The starting design was a 63-residue minibinder that laid two helices against an ArpU family transcriptional regulator from Lactobacillus.

Target sequence: MLLELGGAVQLSFDFEIDYEATARKTDRFLERDLERCLRYSGKHRTDLASPKFDATGATGSHDNTVELKVVRGIDAEAIVQAVALTIDNCSSSGRQPFKQILVARYIHQLPEWAVAEKIGYSTARTRVLKKQALNEFADRFEFYQKKFKIAPIELHIFKN

Starting binder sequence: DKEERRKKMIAYFARKFKEIQRLQEEKKEMKKNGDDPEDVQKLRRKIIREAREFRNEQYDFFN

All structures and binding outcomes described here were computed predictions, not assay measurements.

Binder residues F17, I20, A51 and F54 covered a hydrophobic stretch formed by target L11, F13 and F15. Around it lay salt bridges: binder K27 and R44 paired with target E16, R52 with target E142, R55 with target D139, and D60 with target R140. Each mutant was compared with the best design so far, called the parent sequence.

## Mutant 1: R55K and N63Y

Binder R55 lay against target F13 while pairing with D139, and the binder's terminal N63 hydrogen-bonded to target S91 and S92. Upon their replacement, the complex was predicted to form far less readily. No reliable pose emerged. Lysine may have been a poor substitute for arginine's broad guanidinium group, but neither replacement was tested alone.

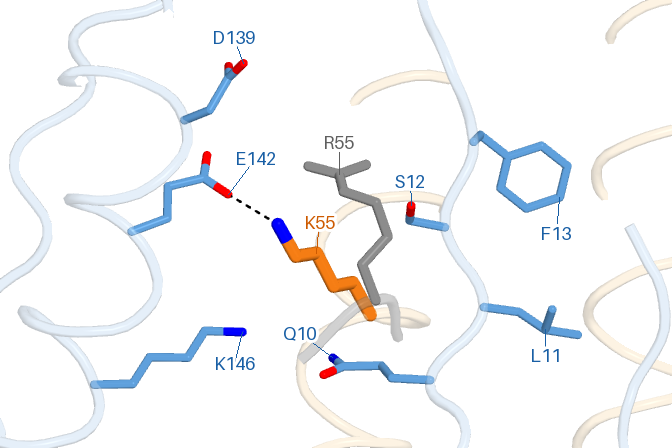
R55K is shown near target F13 and D139, with the old side chain gray, the new one orange and target residues blue. Throughout, dashed lines are the polar contacts of just the one model drawn; the description keeps to bonds found in a majority of the models.

## Mutant 2: F17E and R52D

Binder F17, in the first helix, contacted target L11 and F13; R52, in the second, paired with target E142. For this mutant, predicted affinity fell sharply, and the binder could not be placed with confidence. A carboxylate beside hydrophobic residues, repulsion from target E142, or both could have been responsible.

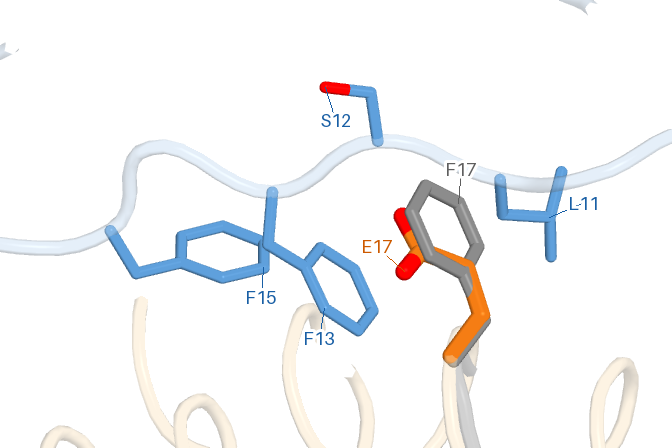
F17E is overlaid on the parent pose beside target L11, F13 and F15.

## Mutant 3: I20V and R52M

Binder I20 rested on target F15, and R52 supplied the charge opposite target E142. These replacements produced much weaker modelled binding, with no dependable pose. Both mutants lacking R52 fared badly, suggesting that its salt bridge mattered, although each carried a second change.

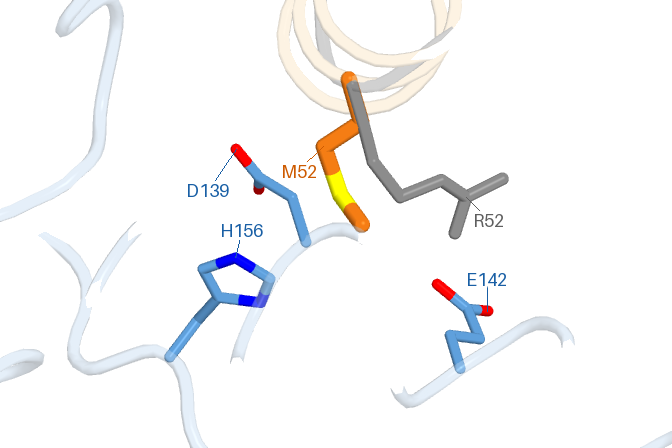
R52M is overlaid on the parent pose near target D139, E142 and H156.

## Mutant 4: Q21K and N63D

Binder Q21 only grazed target F15, while N63 bonded to the target loop at S91 and S92. With these replacements, the complex was predicted to form more readily, and both entered the parent sequence.

K21 now packed against target F15, and D63 hydrogen-bonded to the backbone of target S92 and S93, although binder R6 lost its bond to target L5. Lysine's methylene chain plausibly suited the aromatic ring, as a carboxylate suits backbone amides, but their contributions could not be separated.

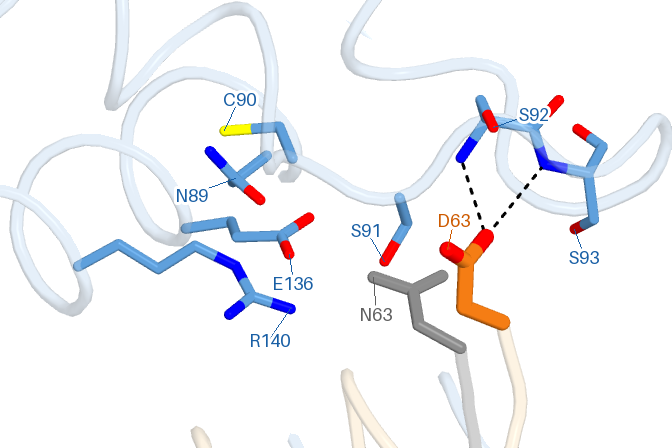
N63D is shown beside target S91, S92 and S93.

## Mutant 5: K27N and Q58M

Binder K27 formed a salt bridge with target E16, whereas Q58 had no persistent contact in the new parent sequence. Predicted affinity fell for this pair. N27 lost hold of the target, and M58 merely brushed target L5, G6 and V9. The binder shifted, drawing its F17 and I20 off target F15. Either the missing salt bridge or the disturbed packing might explain the decline.

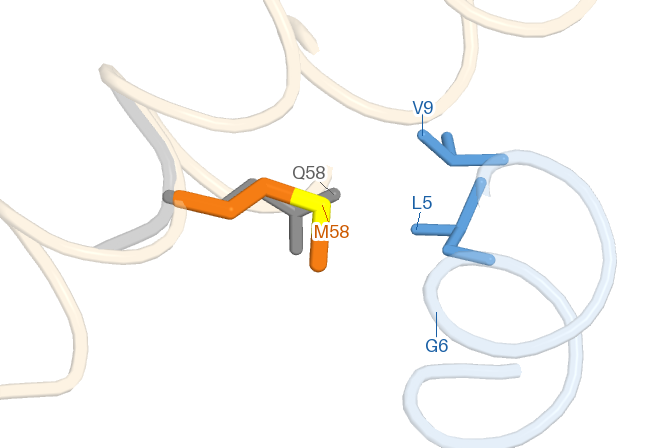
Q58M is shown near target L5, G6 and V9, with the parent overlaid on the new pose.

## Mutant 6: Y59F

Binder Y59 lay against target E136, D139 and R140 and hydrogen-bonded to D139. Removing its hydroxyl produced weaker predicted binding. F59 contacted target D139, R140 and F143 in a shifted pose, and binder F17 and K21 left target F15. The hydroxyl had probably helped anchor this parent's arrangement.

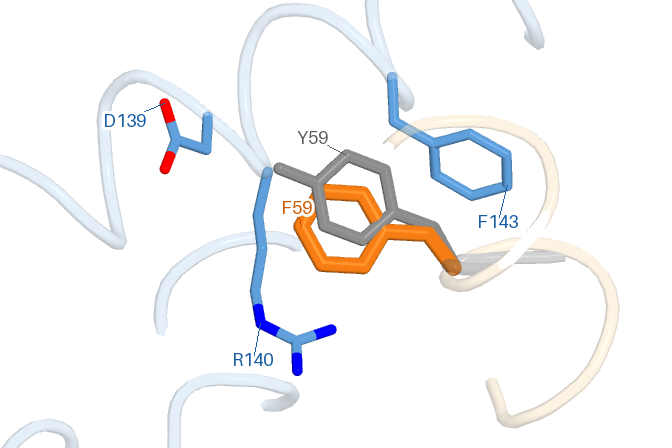
Y59F is shown near target D139, R140 and F143, with the parent overlaid on the new pose.

## Mutant 7: R44K and F54M

Binder R44 paired with target E16 and bonded to the backbone of target K159, while F54 touched target S12. Upon these replacements, the modelled complex formed less readily. K44 kept the backbone bond but lost the salt bridge, and M54 met target V9 as the pose moved. Lysine's shorter reach or the loss of the aromatic ring may have outweighed the salt bridges gained elsewhere.

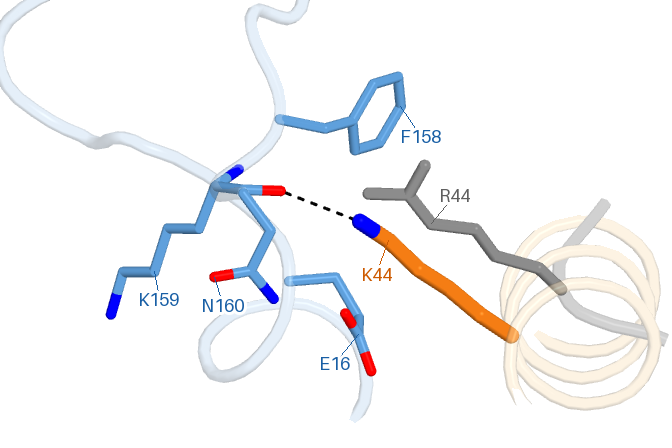
R44K is shown beside target E16, F158 and K159.

## Mutant 8: I47Y and R55V

Binder I47 lightly touched target F15 and E16. R55 now contacted target V9, S12, F13 and D139, hydrogen-bonding to the serine and pairing with the aspartate. Predicted affinity for this mutant dropped steeply, leaving no trustworthy pose. Valine's inability to make those polar contacts was a likely cause, though the bulky tyrosine may have contributed.

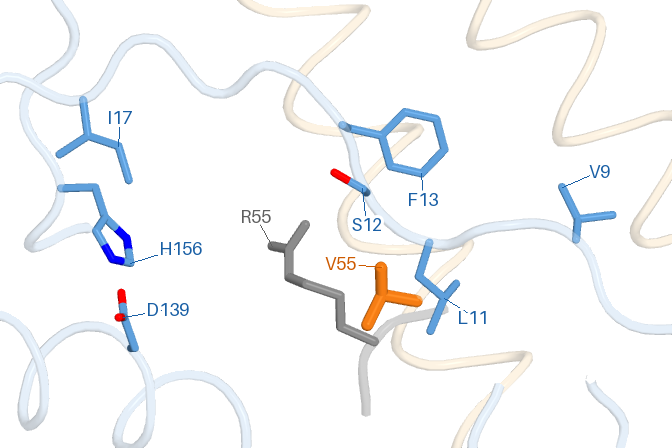
R55V is shown among target V9, S12, F13 and D139.

## Mutant 9: R55M

Here binder R55, which linked target S12 and D139, was replaced alone. The change produced far weaker predicted binding, and no reliable placement was found. Methionine is long and flexible but neutral, so the position apparently depended on arginine's charge and hydrogen bonds.

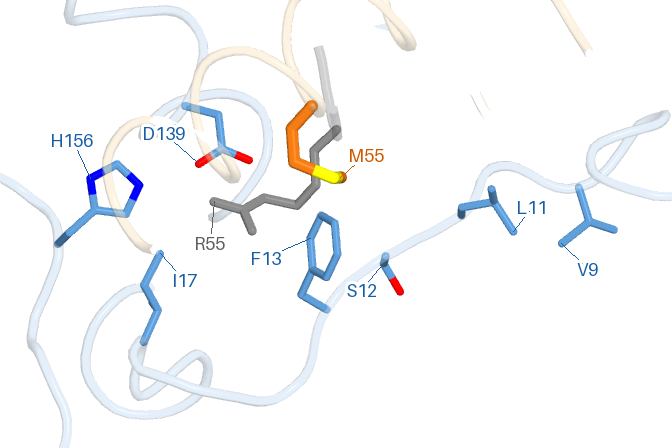
R55M is shown among target S12, F13 and D139.

## Mutant 10: A51R

The methyl group of binder A51 sat against target F15. Upon replacement with arginine, the complex was expected to form much less readily. The pose was too uncertain to assign contacts, but a large charged side chain probably did not fit this hydrophobic space.

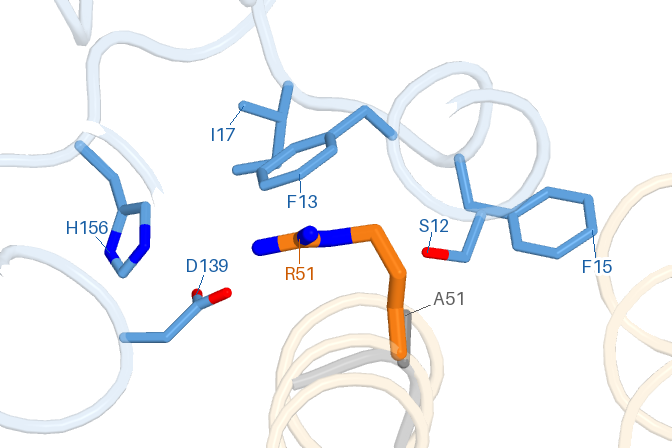
A51R is overlaid on the parent pose near target F13, F15 and I17.

## Mutant 11: Q58V

Binder Q58, late in the second helix, still lacked a steady partner. For the Q58V mutant, predicted affinity rose, and it became the parent sequence.

V58 packed against target F13, suggesting that a compact nonpolar group suited that ring. The pose also shifted: binder R52 gained a salt bridge to target E154, and binder R55 and N56 engaged target E142, while R44 lost its salt bridge to target E16. Some of the benefit may have come from this rearrangement.

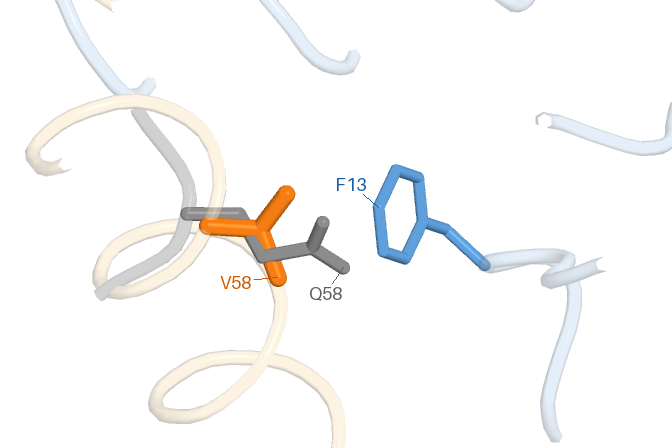
Q58V is shown beside target F13, with the parent overlaid on the new pose.

## Mutant 12: V58M and Y59W

Binder V58 and Y59 both touched target F13, and Y59 also reached target D139, R140 and F143. Enlarging both produced much weaker computed binding, without a credible pose. Crowding around target F13 was a plausible cause, though it could not be assigned to either replacement.

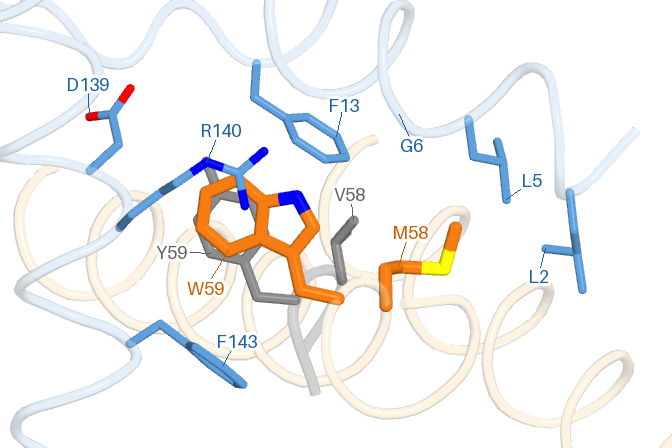
V58M and Y59W are shown near target F13, R140 and F143.

## Mutant 13: Q24I

Binder Q24, in the first helix, leaned on target F15. With isoleucine there, the complex was predicted to form far less readily. No convincing pose remained, and glutamine's packing contact did not explain so large a loss.

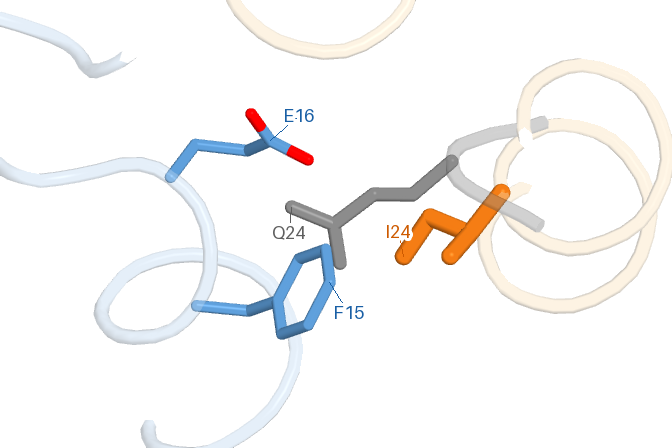
Q24I is shown beside target F15 and E16.

## Mutant 14: Y59F and D60E

Binder Y59 contacted target F13, D139, R140 and F143, now without its earlier hydrogen bond, and D60 touched target F143. Predicted affinity rose for this mutant, and both replacements were carried forward.

F59 kept those contacts and added target M1, while E60 stayed against target F143. Y59F had been unfavorable in mutant 6, so the pose adopted after Q58V may have made the hydroxyl dispensable. Alternatively, D60E may have supplied the gain.

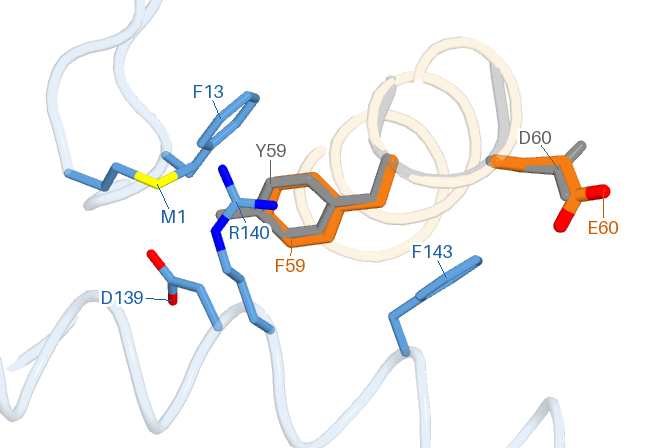
Y59F and D60E are shown with target M1, F13, D139, R140 and F143.

## Mutant 15: I10V

Binder I10 packed against target L5 and V9. Shortening it produced essentially unaltered predicted binding, and the parent sequence was retained. V10 touched only target L5, suggesting that the contact with target V9 contributed little.

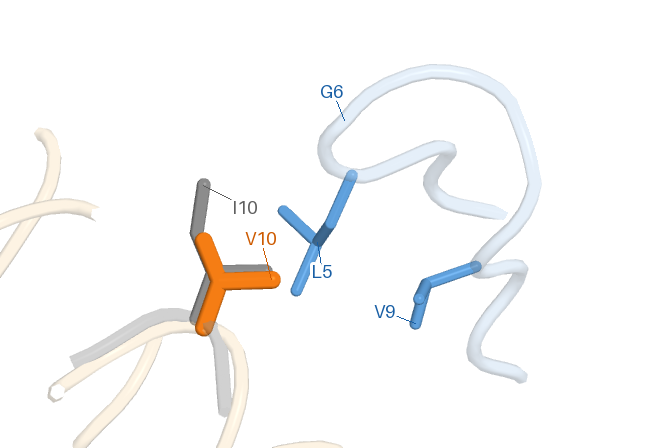
I10V is shown beside target L5, G6 and V9.

## Mutant 16: F17H and N56D

Binder F17 covered target L11, S12 and F15, and N56 hydrogen-bonded to target E142. Upon these replacements, the modelled complex formed about as readily, and neither was kept. H17 still touched target L11 and F15 and added hydrogen bonds to target Q10 and S12. D56 met target F143 and paired with target K146. The new polar contacts may have just offset the cost of shedding water.

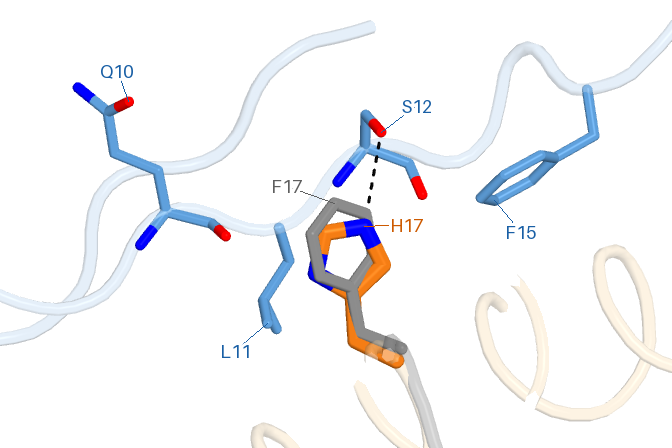
F17H is shown among target Q10, L11, S12 and F15.

## The resulting design

The best design was mutant 14, which carried Q21K, Q58V, Y59F, D60E and N63D. It was predicted to bind far better than the starting design, with a confidently modelled interface.

Final binder sequence: DKEERRKKMIAYFARKFKEIKRLQEEKKEMKKNGDDPEDVQKLRRKIIREAREFRNEVFEFFD

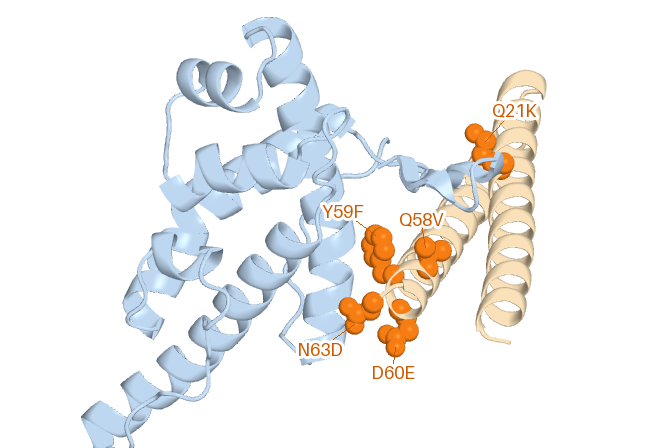
The final complex is shown with the target pale blue, the binder pale orange and the side chains changed from the start as orange spheres.

The predictions favored close packing over target L11, F13 and F15, supplied by binder F17, I20, K21, Q24, A51, F54 and V58. Small alanine suited position 51 and compact valine suited 58, while histidine was tolerated at 17 alongside N56D. At 59, tyrosine was preferred while it hydrogen-bonded to target D139, and phenylalanine was favored in the company of V58 and E60.

Around this core, the predictions favored complementary charge. The clearest case was binder R55 opposite target D139 and E142. Less direct evidence supported R52 opposite target E142 and E154, K27 and R44 near target E16, and D63, which ended up paired with target K147. They argued against removing R55, putting arginine at 51 or isoleucine at 24, enlarging 58 and 59 together, or making both 17 and 52 acidic.